# A minibinder against a Vibrionaceae DUF2787 domain-containing protein

Target sequence: MPVETTTQTQLTFANTVQGISDKLLDALRAAVSNKDTSQAITVTINFRDSSYSAEAGGFHPIEVCFTKINSNHCHFLYITDFSISGGYYPELARDLDFDIGNNAFFARYSGWQCLDSKDVREMYKLWEGNFLAYLDINAFDEIKVECF

Starting binder: MLKKLKRRLLIQQFIHKVLFEYFLENGKFDKESVKEAFKELNKIIQEYENSDDFEEALEKVKEKLGVN

Predicted starting complex, target first:
């Protein structure tokens, strides 16, 4: 018999047609592996580089959010990349938002548009490839899973 | 506006591939090296942001990182 966490480590996702890769799904499964998500309706995973600042640079905070249809079957709500904007009062804000639940995409300085365009799909693939590379080098020293 | 964002993401992806190959040969791949490469990337992008010189920007990143 597999270990008792098999039901928790095999989260499935219904809305991955945006080009979300198996590597990303595996990374999310790994991120939640030490957390009991069985009673959660909504799960957020925050990937943080604690050294990220306007002065030092670093890796953008990333938030992934999904809801559970049942104990192990999920729908993505969004994948959001945040950055500190330049200017007089640098503040952390959305840089890219793949709002899968609402079929929308946000990019800072261009606003909202439909998620289903070829250009947005290409940008997602580039973004995801970069994020997975950041995970490979342990860019995020804080990974926080919150259940609601 | 998406064109500039795609250029940024492509250069970042290229930096990761180059740094990975460099460190396989030379033994040091770490978070701080990637951060420094991104600082150089930002300088290069500012130089070429609205131009047709995307390929030239990539070649400058190669030169700064010491790769072919």
């Amino acid at each position: 018999m597999p270990v008792e966490t098999t039901t928790q480590t095999q989260l499935t996702f219904a809305n991955t047609v945006q080009g979300i890769s198996d590597k990303l799904l595996d990374a999310l499964r790994a991120a939640v592996s030490n957390k009991d998500t069985s009673q959660a309706i909504t799960v957020t995973i925050n990937f943080r580089d604690s050294s990220y600042s306007a002065e030092a640079g670093g890796f953008h905070p990333i938030e992934v959010c999904f809801t559970k249809i049942n104990s192990n079957h999920c729908h993505f709500l969004y994948i959001t990349d945040f950055s500190i904007s330049g200017g007089y009062y640098p503040e952390l804000a959305r840089d890219l938002d793949f709002d899968i639940g609402n079929n929308a995409f946000f990019a800072r300085y261009s606003g909202w548009q439909c998620l289903d365009s070829k250009d947005v799909r290409e940008m997602y693939k580039l973004w995801e490839g970069n994020f997975l590379a950041y995970l490979d080098i342990n860019a995020f020293d804080e990974i926080k899973v919150e259940c609601f | 506006m998406l064109k500039k964002l795609k250029r940024r993401l492509l250069i970042q992806q290229f930096i990761h591939k180059v740094l990975f190959e460099y460190f396989l040969e030379n033994g040091k791949f770490d978070k701080e090296s990637v951060k420094e490469a991104f600082k150089e990337l930002n300088k290069i992008i500012q130089e070429y942001e609205n131009s047709d010189d995307f390929e030239e920007a990539l070649e400058k990143v190669k030169e700064k990182l010491g790769v072919n």

All structures and binding effects described here came from computation, not from measurement.

## The two helices and their charged contacts

The first design, K31S with K35R, was set against the starting binder, and its predicted binding was indistinguishable. Binder K31, in helix 2, had formed a salt bridge with target D49 and a hydrogen bond to the backbone of target A139. Serine was too short for either, but R35 took over both, giving up the lysine's bond to target S51. The neighbouring turn of helix apparently compensated. The starting binder remained the baseline, which changed only when a design improved on it.

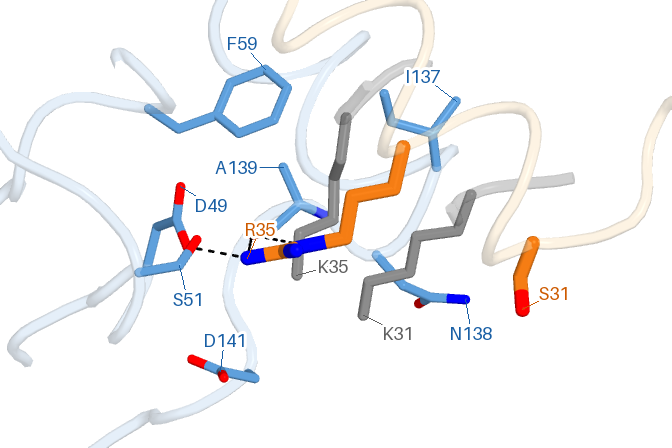
K31S and K35R near target D49, S51 and A139, with the old binder overlaid on the new pose, old side chains gray, new ones orange and target residues blue. In every panel, a dashed line is a polar contact in that particular model; a bond that most other predictions lack is treated as absent in the text.

With L9I and V34A, predicted binding worsened. Binder L9, in helix 1, had rested against target M123 and L126, and binder V34 against target F59 and I137. The variant could not be placed reliably, so its contacts were unknown. Isoleucine branches closer to the backbone and alanine offers less surface, so either replacement could have loosened a hydrophobic contact.

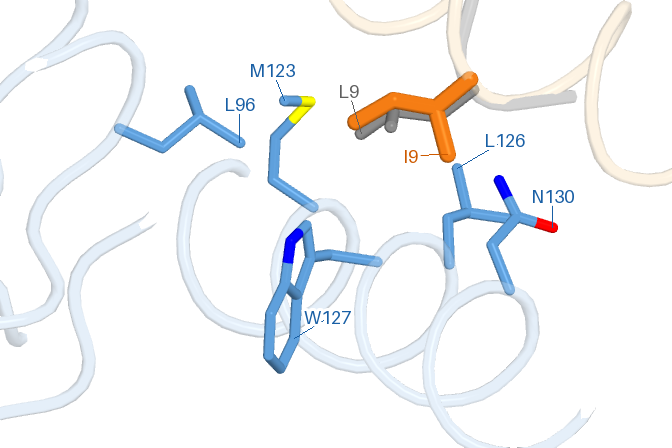
L9I beside target M123, L126 and N130.

Next came K6E with K35E, and modelled binding was diminished. Binder K6 had paired with target E122, while binder K35 had hydrogen-bonded to target S51, in the region of D49. No dependable complex emerged. Both replacements reversed a charge near acidic target residues, making repulsion a plausible cause.

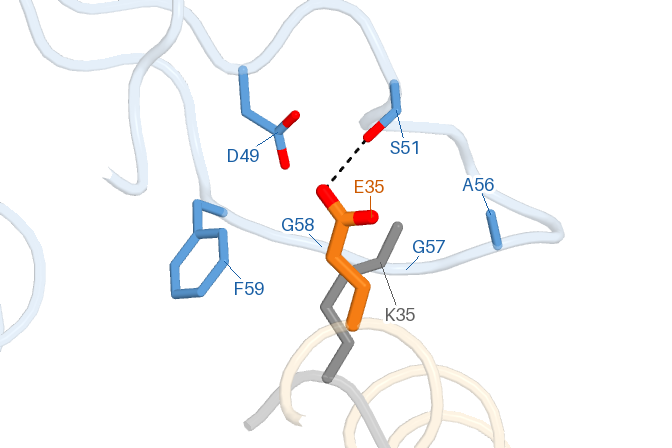
K35E near target D49, S51 and F59.

The predicted affinity of the K6F and K31L variant was maintained. Binder F6 lost the salt bridge but spread across target D119, E122, M123 and L126. Binder L31 gave up the D49 pairing and lay against target I137 and N138. Neither salt bridge seemed essential, at least when a nonpolar contact took its place.

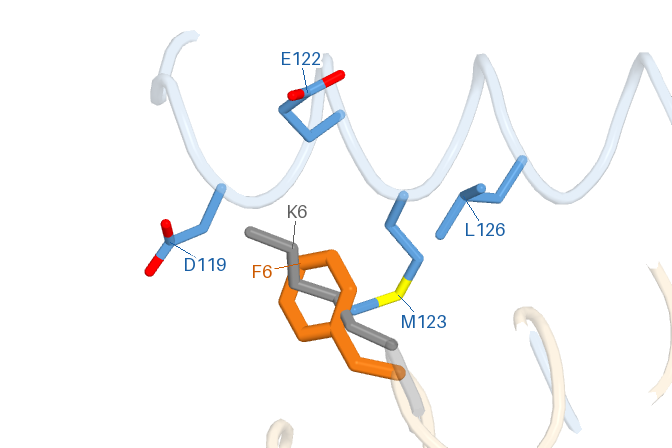
K6F against target D119, E122, M123 and L126.

F29D with K31Y was likely a wash, by the prediction. Binder F29, in the loop between the helices, had touched target I137, whereas the aspartate made no lasting contact. Binder Y31 now covered I137, and binder K35 picked up target D49 and the A139 backbone. As in the first design, the vacated contacts passed to other side chains.

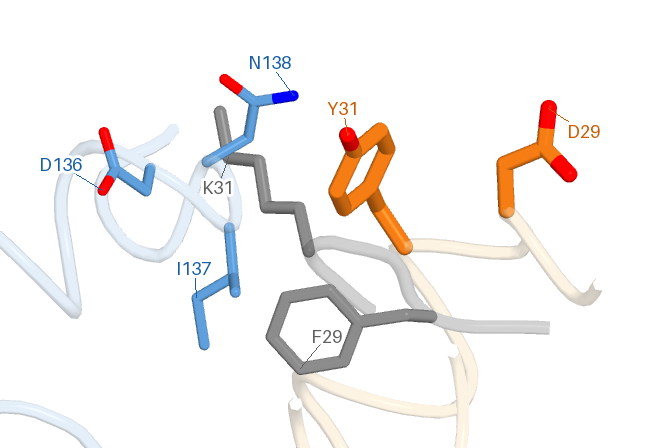
F29D and K31Y near target D136, I137 and N138, with the old binder overlaid on the new pose.

When K6Q with R8F was compared with the baseline, computed binding was much the same. The binder lost its salt bridges to target E122 and D95, and Q6 found no regular partner. The pose shifted, with binder F8 settling on target L96 and M123 as binder L5 left them. The ring may have compensated by keeping that hydrophobic patch covered.

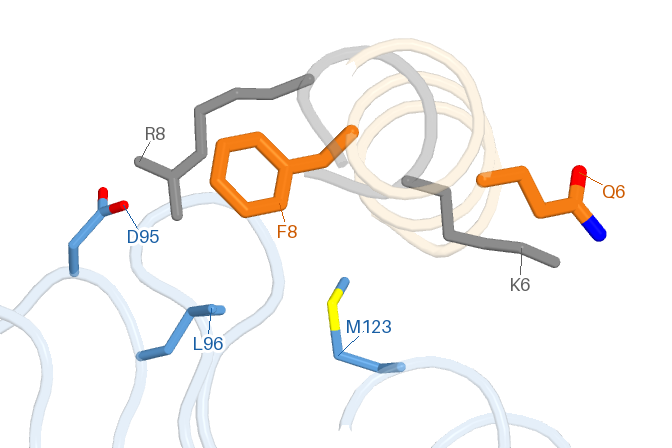
R8F and K6Q near target D95, L96 and M123, with the old binder overlaid on the new pose.

For F38H with K39M, predicted binding held. Binder H38 sat against target F59 and Y134 as the phenylalanine had, suggesting that a smaller, more polar ring could serve. At binder position 39, methionine only grazed target A56, like the lysine before it. A few helix 1 contacts faded without an evident net cost.

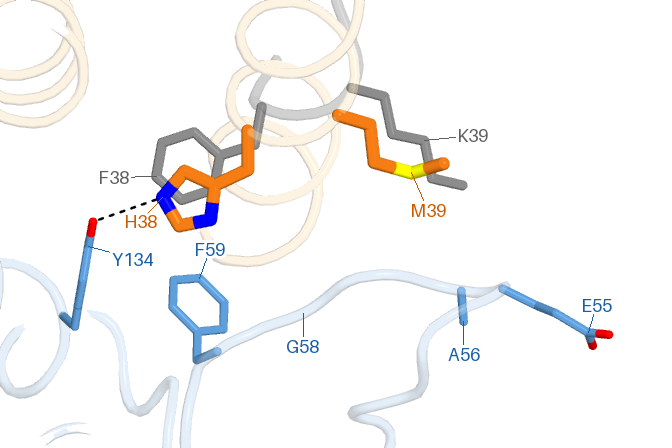
F38H and K39M near target A56, F59 and Y134.

## The N-terminus and the helical faces

Modelled binding was reduced by M1F with L9M. Binder M1 had lain against target Y109 and S110, and binder L9 against target M123 and L126, but the variant's position was too uncertain to interpret. Methionine is hydrophobic, yet more flexible than leucine and unbranched. This second setback involving position 9 hinted at a need for leucine's shape, although the new terminal ring could also have been responsible.

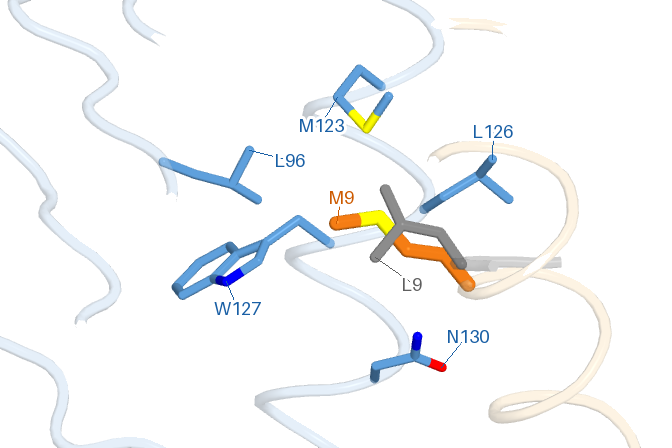
L9M beside target M123, L126 and N130.

The predicted affinity of the M1G and N42L variant increased greatly. Glycine left the binder's tip only brushing target Y109 and S110. In helix 2, binder N42 had lacked a stable partner, whereas L42 reached target F59. Binder Q12 and H16 also gained hydrogen bonds to target N130. Covering more of an aromatic ring with leucine is an attractive explanation, but removing the methionine may also have let the binder settle, and the two effects were not separated. This design became the baseline.

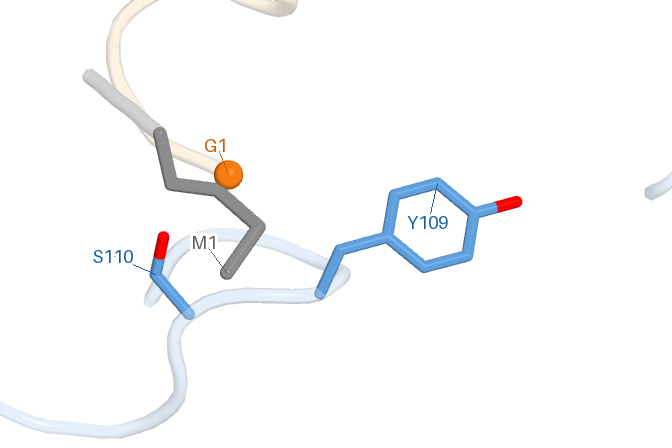
M1G beside target Y109 and S110.

L9F with K31Y was predicted to be a major setback. In the new baseline, binder L9 still met target M123 and L126, while binder K31 bonded to the backbone of target D136. The variant gave no trustworthy arrangement. Because Y31 had been tolerated earlier, albeit in another background, suspicion fell mainly on the phenylalanine, which may have been too bulky for the leucine's site.

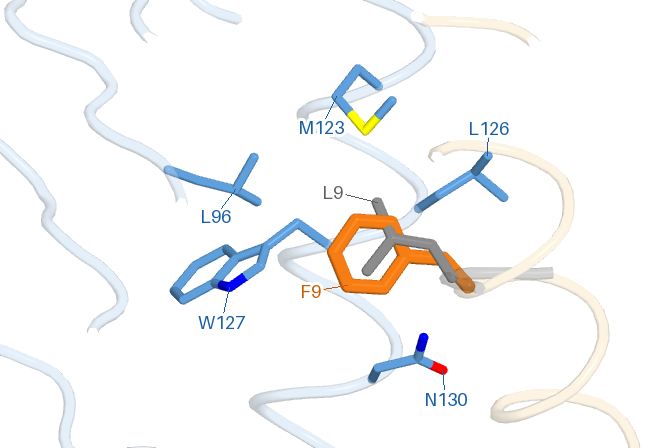
L9F among target L96, M123, L126, W127 and N130.

Set against the baseline, L10K with N26P showed superior predicted binding. Binder K10 lay against target L126 just as the leucine had, and neither asparagine nor proline at binder loop position 26 engaged the target, so the contacts did not explain the gain. Lysine can offer its aliphatic stem while leaving its charge in water, and proline may have stiffened the loop. Both replacements were carried forward in the new baseline.

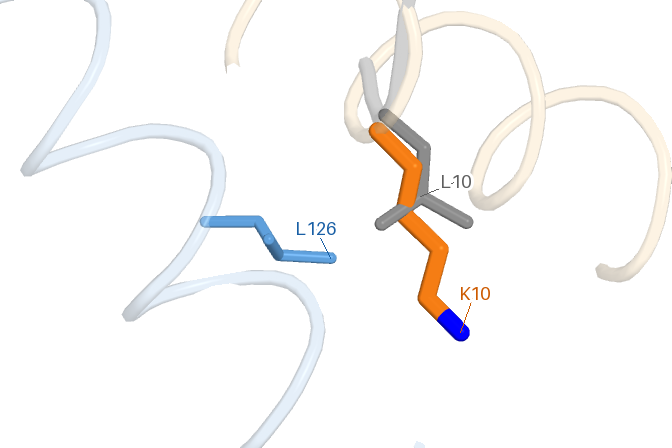
L10K beside target L126.

With E25A and V34A, computed binding worsened sharply. Binder position 25 stayed clear of the target in both forms. Binder V34 had pressed against target I137, which alanine scarcely reached, and binder F20 lost touch with target D136. Both designs containing V34A had fared poorly, suggesting that valine's bulk supported this hydrophobic contact, though it was never replaced alone.

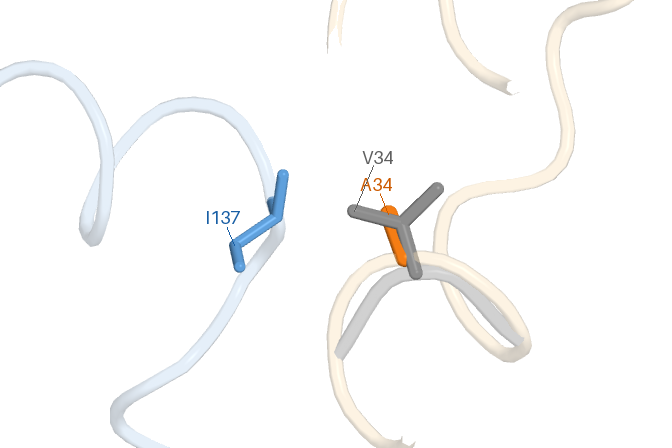
V34A beside target I137.

R8P with H16R was examined next, and predicted binding was greatly diminished. Binder R8 had paired with target D95, and binder H16 had hydrogen-bonded to target N130 while touching A133. No credible pose was obtained. The R8F design had done without that salt bridge, so likelier causes were proline disrupting helix 1 or the long arginine fitting poorly in the histidine's place.

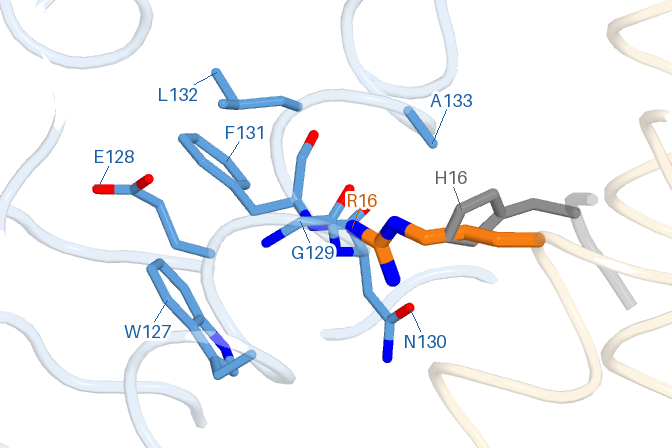
H16R near target N130 and A133, with the variant overlaid on the earlier design's pose.

## Helix 2 and the start of helix 1

The modelled affinity of the L24Q and F38Y variant decreased steeply. Binder L24 had made only glancing contact with target I137, and glutamine lost it. Binder Y38 kept target F59 and Y134 and added I137, but binder H16 separated from target N130, and binder F20 from target A133. Since histidine had been tolerated at 38, polarity alone was an unlikely cause. The longer ring side chain may have displaced helix 1, or Q24 may have unsettled it.

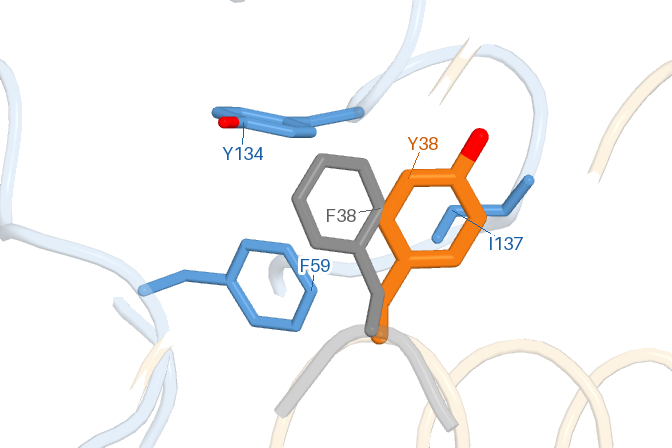
F38Y against target F59, Y134 and I137.

K31E with K39R was likely a setback for predicted binding. Binder K31 had touched target D136 and I137 and bonded to the D136 backbone; glutamate bonded to target N138 instead. Binder K39, which in this baseline reached target S51, G58 and F59, became an arginine that kept F59 and paired with target D49. That new salt bridge was not enough, perhaps because E31 brought negative charge to an acidic region.

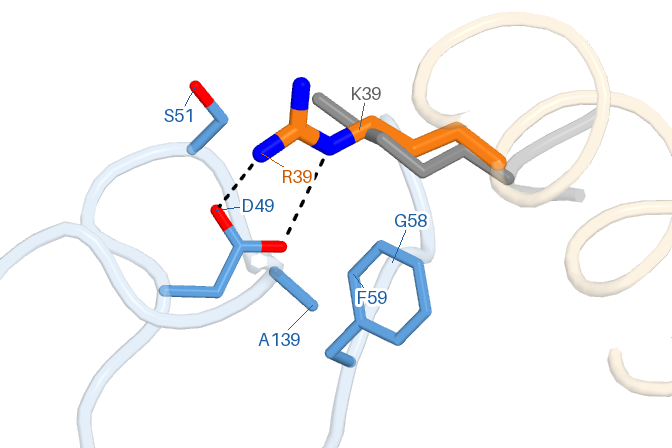
K39R near target D49, S51, G58 and F59.

The L2Q and K10V variant proved inferior to the baseline in computed binding. Binder L2 had nestled against target F105, Q113 and M123, whereas glutamine merely skimmed target Q113 and D119. Binder V10 no longer held target L126, which both leucine and lysine had reached. The pose shifted, pulling binder L5 off target L96 and M123 and breaking the salt bridge from binder K6 to target E122. Helix 1 seemed to have lost nonpolar support at both replaced positions.

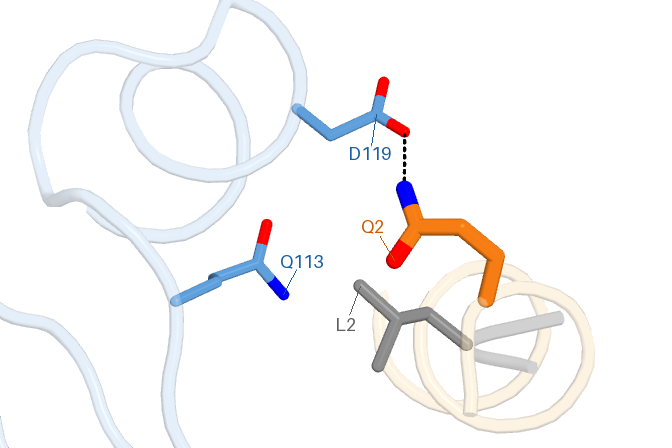
L2Q near target Q113 and D119, with the old binder overlaid on the new pose.

For K31Y with K35I, predicted binding fell a long way. Binder Y31 traded the backbone bond to target D136 for bonds to the I137 and N138 backbone. Binder K35 had stretched across target F59 and A139, but isoleucine met only I137. Again binder H16 left target N130 and binder F20 left target A133. Given the earlier tolerance of Y31, the short, branched I35 was the stronger suspect, although Y31 had by now appeared in two poor designs.

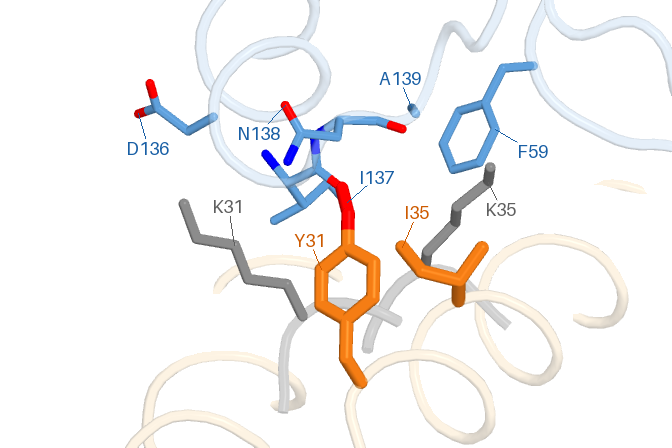
K31Y and K35I near target F59, D136, I137, N138 and A139.

Modelled binding was essentially unaffected by L2Y with L5T. Binder Y2 retained target F105 and M123, losing only Q113, and binder T5 preserved the leucine's contacts with target L96 and M123. An aromatic ring apparently supplied the nonpolar surface that glutamine had not, while position 5 accepted a smaller side chain.

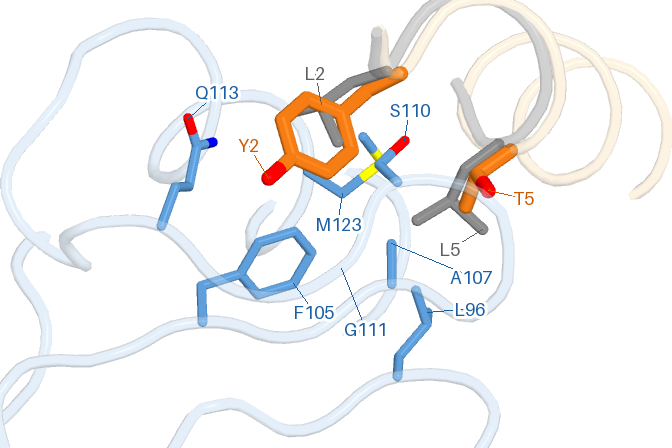
L2Y and L5T near target L96, F105, Q113 and M123.

The predicted affinity of the K35F and K43Q variant decreased markedly. Binder K35 had lain along target F59 and A139, and binder K43 had hydrogen-bonded to the backbone of target E55. The variant could not be positioned with any certainty. Only arginine had stood in for K35 without loss, suggesting a preference for a long, positive side chain, though Q43 may have contributed here.

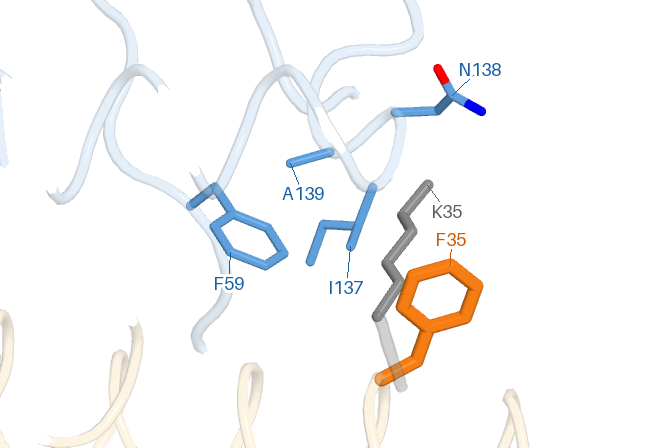
K35F near target F59 and A139, with the variant overlaid on the earlier design's pose.

## The whole interface

The best design combined M1G, L10K, N26P and N42L. Its interface was modelled with confidence, and its predicted binding was far better than that of the starting binder.

Final binder: GLKKLKRRLKIQQFIHKVLFEYFLEPGKFDKESVKEAFKELLKIIQEYENSDDFEEALEKVKEKLGVN

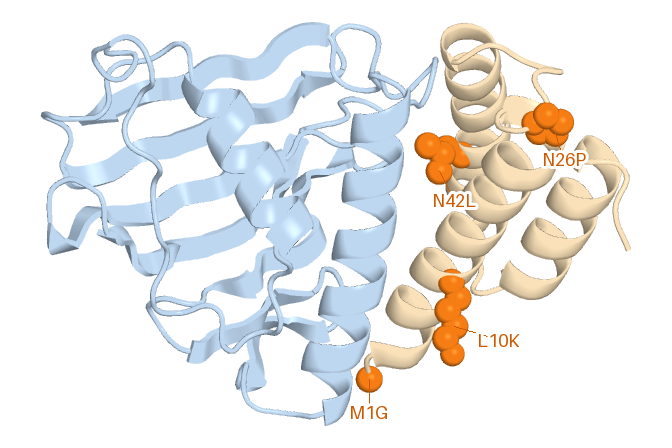
The final complex, with the target pale blue, the binder pale orange and the side chains that differ from the start shown as orange spheres.

The predictions favored covering two hydrophobic regions of the target, though paired replacements leave each individual preference an inference. Helix 1 covered target L96, F105, M123 and L126. Here the binder did best with leucine at 9, leucine or tyrosine at 2, and a side chain at 10 long enough to reach L126, preferably lysine. Binder H16 and F20 continued this face across target N130 and A133, and those contacts were lost in two of the weakest designs.

Helix 2 covered target F59, Y134 and I137, where the predictions favored binder valine at 34, phenylalanine or histidine at 38, leucine at 42, and lysine or arginine at 35. Glycine at 1 and proline at loop position 26 accompanied the gains. Individual salt bridges from binder positions 6, 8 and 31 appeared dispensable, but glutamate at 6, 31 or 35 was disfavored on this acidic surface. The predictions also argued against reshaping L9, shrinking V34, placing glutamine at 2, tyrosine at 38 or a hydrophobic residue at 35, and putting proline within helix 1.